# Mutating a minibinder against a WbpW-like isomerase

The target was a bacterial protein similar to the mannose-6-phosphate isomerase WbpW, possibly a single domain of it. The binding site lay mostly across its β-strands, with a little help from adjoining loops.

Target sequence: MRVERPWGWYEDLLAAPGYKVKRLLIRRGRQLSLQRHRHRSESWTVVAGDGALLCGECWLEANAGVMLTIPCGALHRARSDQSDLVILEVQHGNDLREDDIERLQDDYGRVIS

Starting 87-residue minibinder: NNKNRKMSPKQVRAYQRLLMEIMRQLFKKLKKKSKKHAKEFVKQAEETAKASGQGFKTIDEFFEKADLSFKDIIGLLHFILQLLDAK

Here is the predicted structure of the unmutated complex.
Amino acid sequence: MRVERPWGWYEDLLAAPGYKVKRLLIRRGRQLSLQRHRHRSESWTVVAGDGALLCGECWLEANAGVMLTIPCGALHRARSDQSDLVILEVQHGNDLREDDIERLQDDYGRVIS
Amino acid sequence: NNKNRKMSPKQVRAYQRLLMEIMRQLFKKLKKKSKKHAKEFVKQAEETAKASGQGFKTIDEFFEKADLSFKDIIGLLHFILQLLDAK
Repeated sequence: MRVERPWGWYEDLLAAPGYKVKRLLIRRGRQLSLQRHRHRSESWTVVAGDGALLCGECWLEANAGVMLTIPCGALHRARSDQSDLVILEVQHGNDLREDDIERLQDDYGRVIS
Repeated sequence: NNKNRKMSPKQVRAYQRLLMEIMRQLFKKLKKKSKKHAKEFVKQAEETAKASGQGFKTIDEFFEKADLSFKDIIGLLHFILQLLDAK
């Protein structure tokens, strides 16, 4: 089931002990919040589209085949530029909850100040 | 310098195997949803393997043993996601 967000949508594809797999679609010209998680690490694989991925302070160009590992607690963000950015997100952890998110910057007003 | 860190060959191979296992699980969902689309995926997987000089007797052997470039893995991943979206 797709979950709509201001930046696009995500869909849970698989869940198993210790990991969850999602597909994220970030609509052209939009970006995820700058965020981090307490109880999971992630990997992002760009499946289609273009933009940039941020981990820590460094932006990486995003196109099909680019991969980013995101350690637990690391700040990260993804931005779509000219075409919808499709990311396969693999989450690793023993407590994978959707409310495990701290947003530090958000174009859509979802930061708790 | 974290921004220039590259994955080791061992880490790359481990990640490729993870993506192959993810595709295997997505294929199980596809097969339950549509025999037609599952057959289309198997055909594409066989063509991809053949292009790299590999042949497999079953789709399970493909997922377990195929040695594919990262580009080919991402292409198959993109394709199976499109098939899962199809009606």

Structures and outcomes alike were computed, with effects on binding inferred from modelled complexes rather than measured. All mutations were in the binder, and each mutant was made from and compared with the best design so far, called the template.

## Helix 4 along the strands

L81P replaced a helix 4 leucine that rested against target R23. The mutant ranked far worse and could not be placed reliably on the target. Proline lacks the backbone NH that a helix needs, so it probably distorted this segment.

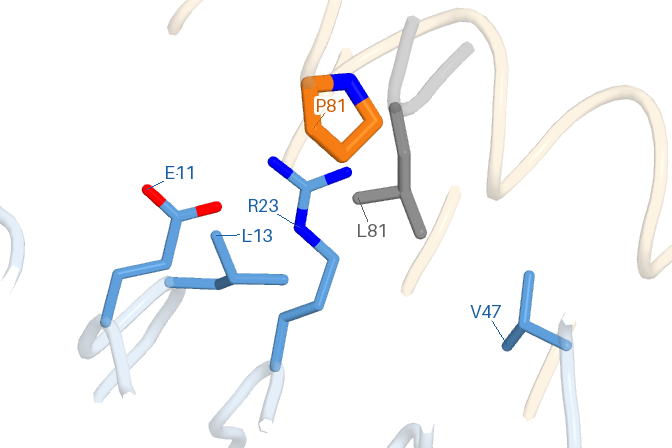
L81P with target E11, L13, R23 and V47, showing the old side chain in gray, the new one in orange and target residues in blue. Each close-up shows one of several predicted models, with close polar atoms joined by dashes; the discussion ignores those that don't recur across predictions.

D85E lengthened an aspartate that formed salt bridges with target R2 and R23, close to the like-charged target E11. Predicted affinity decreased sharply. Glutamate kept both bridges, stayed near E11 and also leaned on R23, so the contacts did not explain the loss.

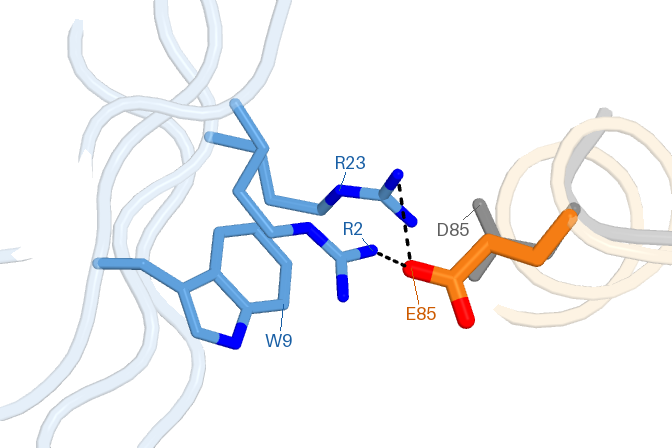
D85E with target R2, W9 and R23.

F70M and H78M exchanged two rings for methionines: F70 had touched target G65 and M67, and H78 target V47. The ranking hardly moved, and the template stayed. M70 retained only M67 while M78 still met V47, suggesting that neither ring was essential.

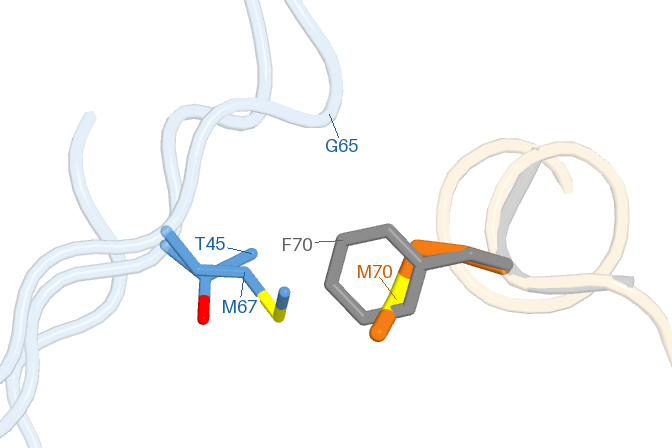
F70M with target T45, G65 and M67.

F70N put a small amide in place of that phenylalanine beside target G65 and M67. It came out ahead in the prediction and became the template. N70 touched only M67, while binder R5 gained contact with target C55 and a backbone-to-backbone hydrogen bond with target T69. Removing the ring may have let the binder settle differently.

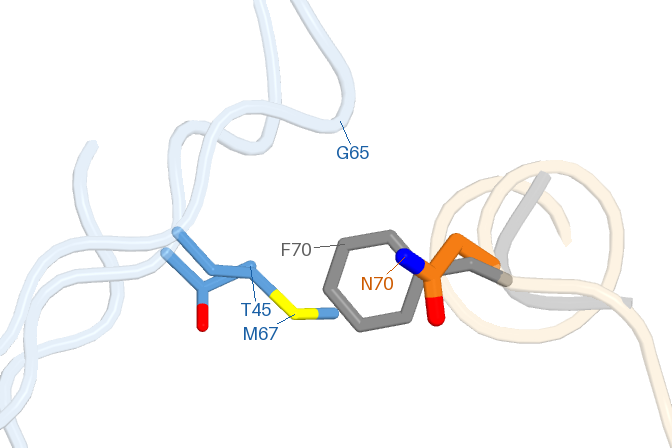
F70N with target T45, G65 and M67.

## Helix 1 and helix 4 side by side

Q25M and L81Q altered both helices, where Q25 lay against target L14 and L81 against target L13 and R23. This pair ranked far worse. M25 kept L14, but Q81 held only R23; binder L26 and K29 also lost L14, despite gains elsewhere. A polar amide may have suited the leucine's surroundings poorly, though neither mutation was tested alone.

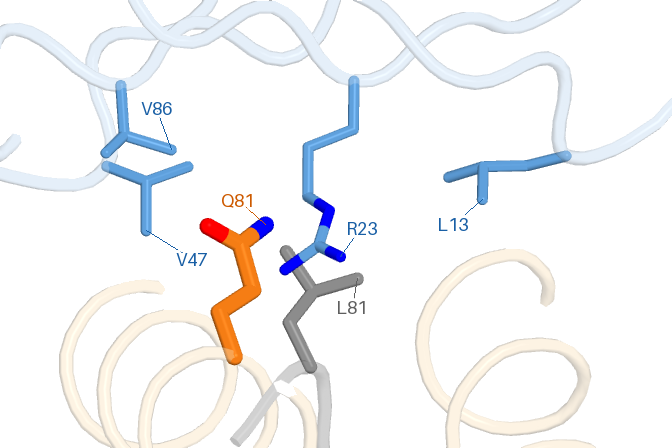
L81Q with target L13, R23, V47 and V86.

Q25V shortened the glutamine on target L14, and predicted affinity decreased. Valine still reached L14, but binder I22 and L26 no longer did, and binder R5 lost its backbone bond. A β-branched residue, less comfortable in a helix, may have shifted its neighbours.

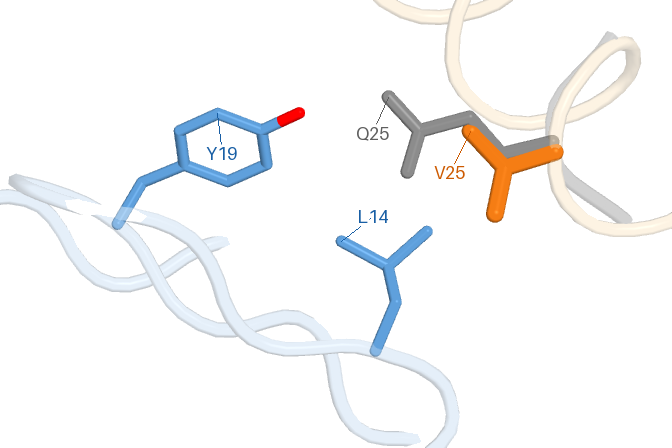
Q25V with target L14 and Y19.

L18Q was combined with Q25M, changing the helix 1 residues that touched target Y19 and L14, respectively. The mutant ranked level with the template and was not kept. Q18 hydrogen-bonded to target H92, and M25 spanned L14 and Y19. Methionine thus seemed acceptable at 25, casting suspicion on L81Q in the earlier pair.

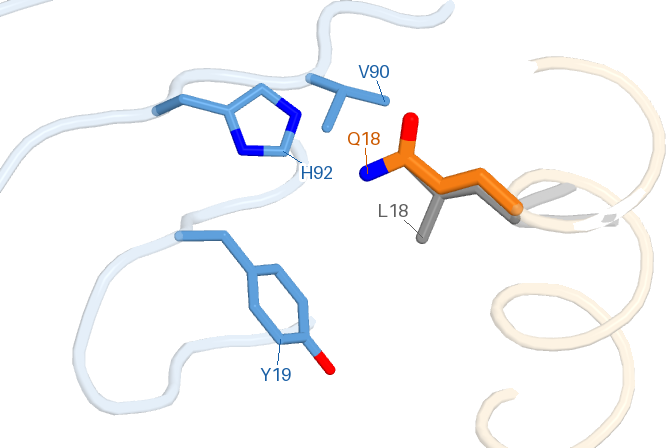
L18Q with target Y19, V90 and H92.

## The N-terminal loop and the helical face

K6F and H78W introduced aromatics at a loop lysine touching target L60 and the histidine over target V47. Predicted affinity was essentially unchanged. F6 found no lasting partner, whereas W78 covered target V47, A48 and V86; binder R5's backbone bond disappeared. Gains and losses may have cancelled, and neither mutation was retained.

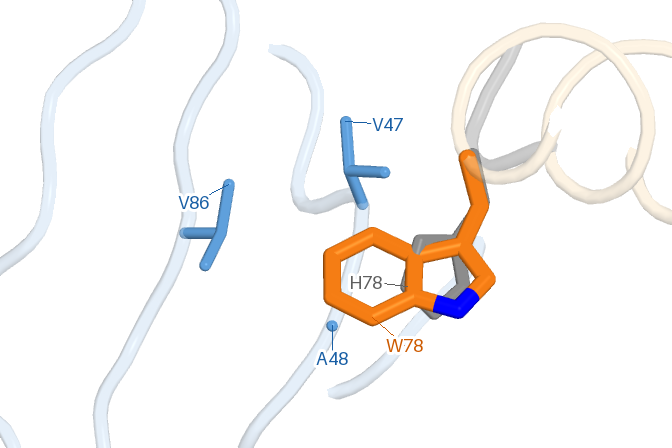
H78W with target V47, A48 and V86.

N2S changed a loop residue that only grazed target C58. It made no real difference to the ranking and was left behind. Serine had no stable contact, and binder R5's backbone bond was again absent, suggesting that neither position 2 nor that bond mattered much.

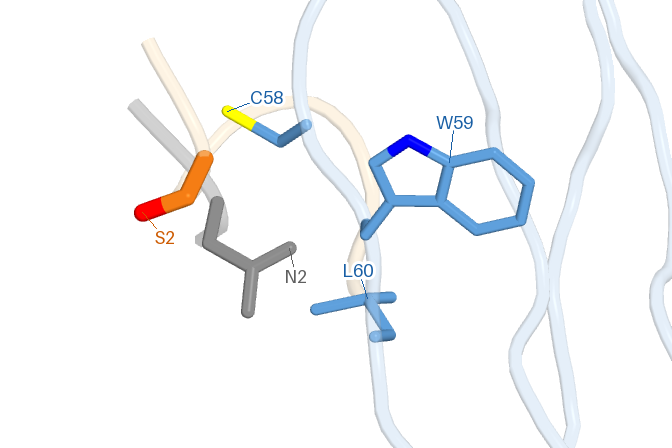
N2S with target C58, W59 and L60.

Y15E came with L81M. The tyrosine had hydrogen-bonded to target T45 and touched S43, M67 and V90, while the leucine met target L13 and R23. The mutant came out behind in the prediction. E15 bonded to S43 and kept M67, M81 touched target R23, V47 and L88, and binder R5, K29 and N70 each lost an interaction. A charge beside nonpolar surface could have been costly, but so could the change at 81.

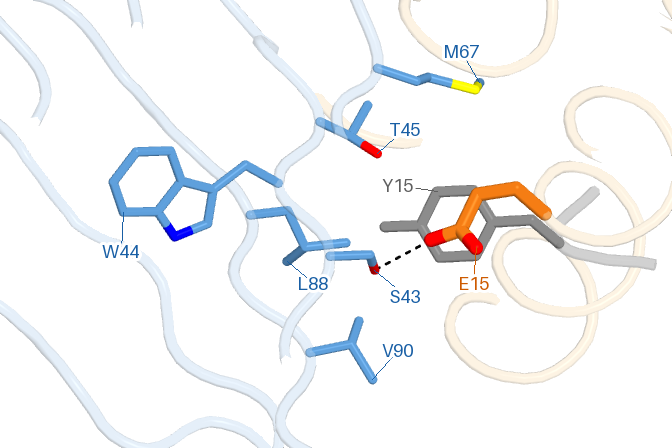
Y15E with target S43, T45, M67 and V90 among the residues drawn.

I22M and D85L replaced an isoleucine lying on target L14 and V21 and the aspartate paired with target R2 and R23. Predicted affinity fell steeply, and no dependable binding arrangement emerged. Leucine cannot form those salt bridges, a plausible cause, although methionine at 22 may have contributed.

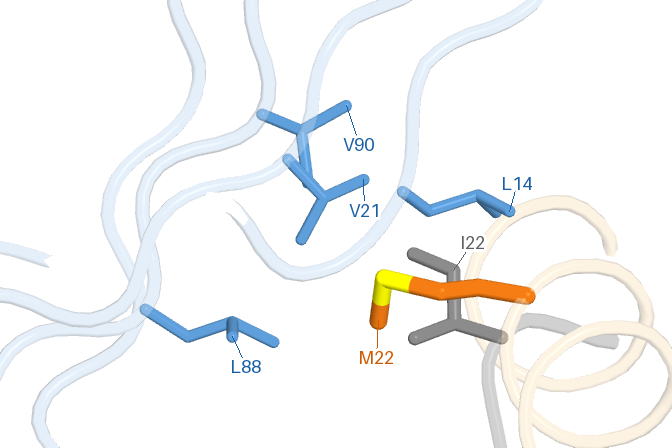
I22M with target L14, V21, L88 and V90.

H78F swapped the ring over target V47 for a nonpolar one. It ranked about the same, leaving the template in place. F78 reached target A48 as well as V47, while binder M7 lost target M67 and binder R5 lost its backbone bond. Histidine's polarity appeared dispensable.

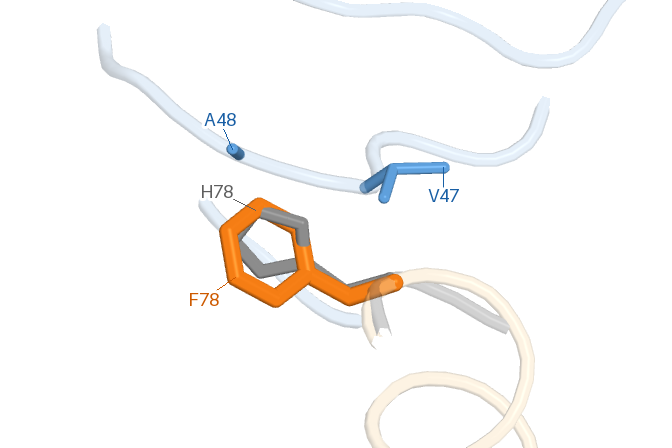
H78F with target V47 and A48.

K29T removed a helix 1 lysine that hydrogen-bonded to the backbone of target L13 and lay along L14. The prediction came out even, so lysine stayed. Threonine made no persistent contact, implying that these interactions added little.

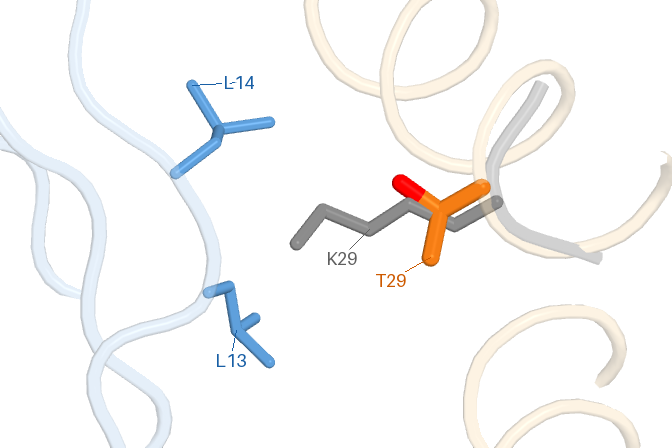
K29T with target L13 and L14.

L26F enlarged a leucine in contact with target L14. This mutant ranked worse. The ring met target L13 and L88 instead, and binder R5's backbone bond was lost. Phenylalanine was perhaps too bulky to sit where leucine had.

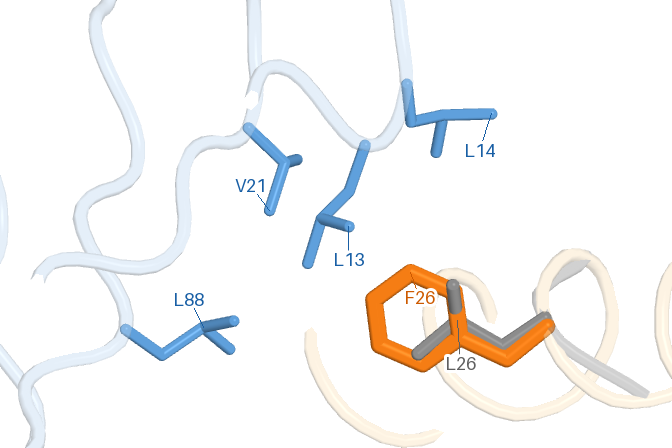
L26F with target L13, L14, V21 and L88.

K6N and Y15T shrank the lysine on target L60 and the tyrosine that bonded to target T45 amid S43, M67 and V90. Predicted affinity increased, and both mutations joined F70N in the template. N6 touched target L68, and T15 kept only M67. Binder M7 also reached L68, binder L81 gained target V47, and binder N70 traded M67 for a hydrogen bond to the backbone of target G65. Binder R5 let go of target C55 and T69, so the loop may have found a better seat.

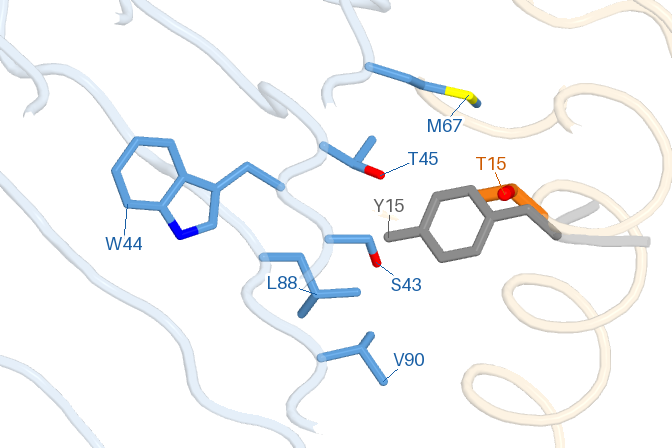
Y15T with target S43, T45, M67 and V90 among the residues drawn.

T15Y restored tyrosine where threonine touched target M67. The ranking held steady, and T15 was retained. Tyrosine regained target S43 and the T45 hydrogen bond, while binder M7 lost target L68 and binder L81 lost target V47. Since either residue served at 15, K6N probably accounted for the preceding gain.

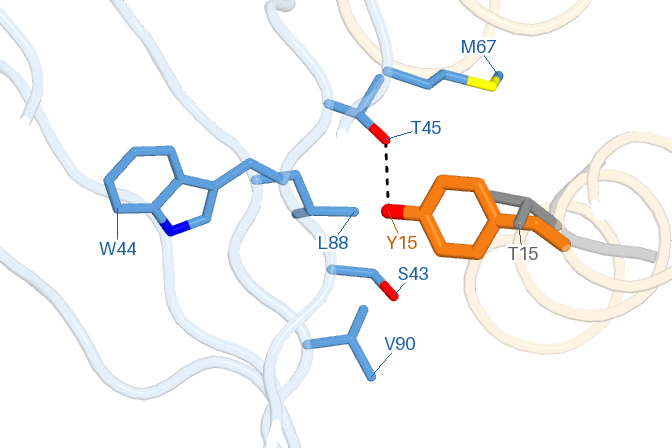
T15Y with target S43, W44, T45, M67, L88 and V90.

## Around target G65, V47 and V21

N70I replaced the asparagine bonded to the backbone of target G65. The mutant came out far behind in the prediction. Isoleucine touched target M67 instead, binder M7 lost target L68 and T69, and binder L77 lost target V47. Together with the phenylalanine and methionine results, this suggested that a small polar group fitted here better than a hydrophobic one.

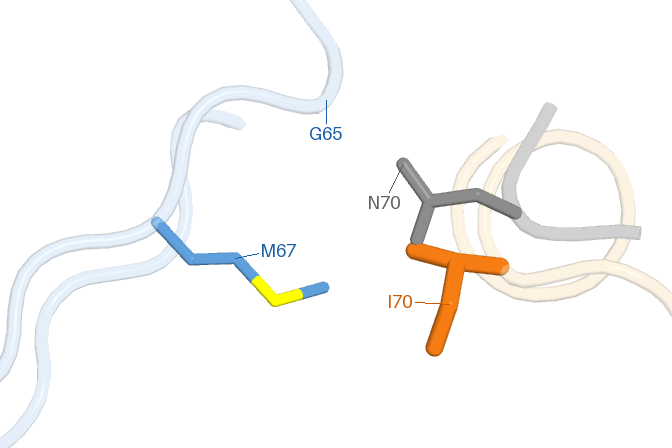
N70I with target G65 and M67.

H78T shortened the side chain over target V47. Predicted affinity decreased. Threonine scarcely reached V47, and although helix 1 gained some contacts, binder L26, N70 and L77 lost their links to target L13, G65 and V47, respectively. Methionine, tryptophan and phenylalanine had all been tolerated, so reach seemed to be the requirement.

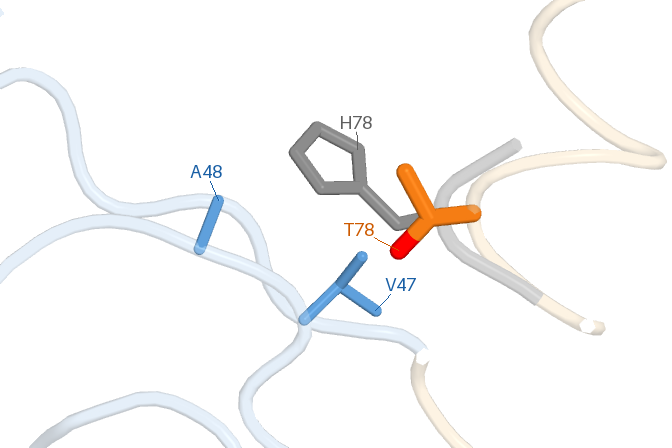
H78T with target V47 and A48.

I22D and H78V changed the isoleucine nestled among target L14, V21 and L88, along with the histidine on target V47. The pair ranked far worse, with no trustworthy placement on the target. Burying a carboxylate in that hydrophobic patch was probably costly, and valine may have been too short at 78, but the effects were not separated.

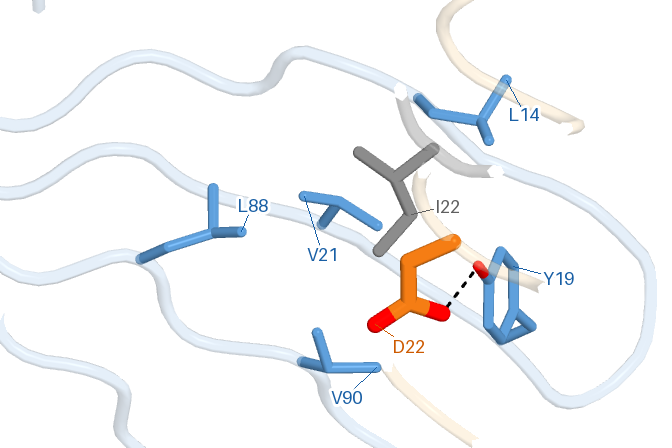
I22D with target L14, Y19, V21, L88 and V90.

## The interface as a whole

The best design carried K6N, Y15T and F70N. It ranked far better than the start, and its interface was predicted with confidence.

Final sequence: NNKNRNMSPKQVRATQRLLMEIMRQLFKKLKKKSKKHAKEFVKQAEETAKASGQGFKTIDEFFEKADLSNKDIIGLLHFILQLLDAK

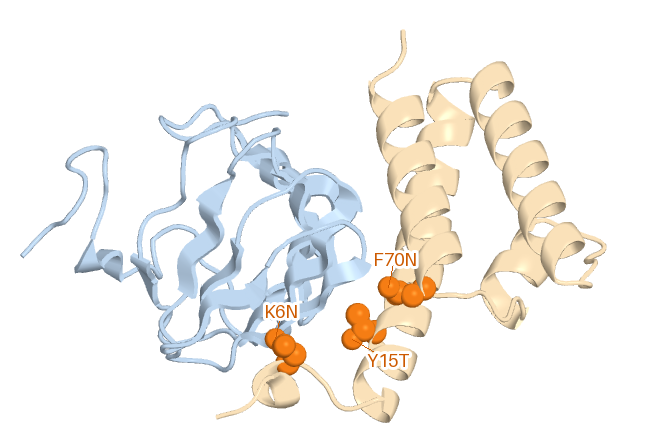
The final complex, with the target in pale blue, the binder in pale orange and side chains that differ from the start as orange spheres.

The predictions favored a binder that laid aliphatic side chains across the target's strands: I22 and L26 on the target patch of L13, L14, V21 and L88, and I74, L77 and L81 around target V47. Binder position 78 needed enough length to reach V47, with no benefit from extra bulk. The preferred polar residues were aspartate at 85, facing target R2 and R23, and asparagine at 70, beside the backbone of target G65. Asparagine at 6 probably helped, position 15 accepted threonine or tyrosine, and positions 2 and 29 seemed to matter little.

The predictions argued against proline at 81, glutamate at 85, isoleucine at 70, valine at 25, phenylalanine at 26 and threonine at 78. Acidic residues at 15 or 22, glutamine at 81 and leucine at 85 also looked unfavorable, though that evidence came only from double mutants.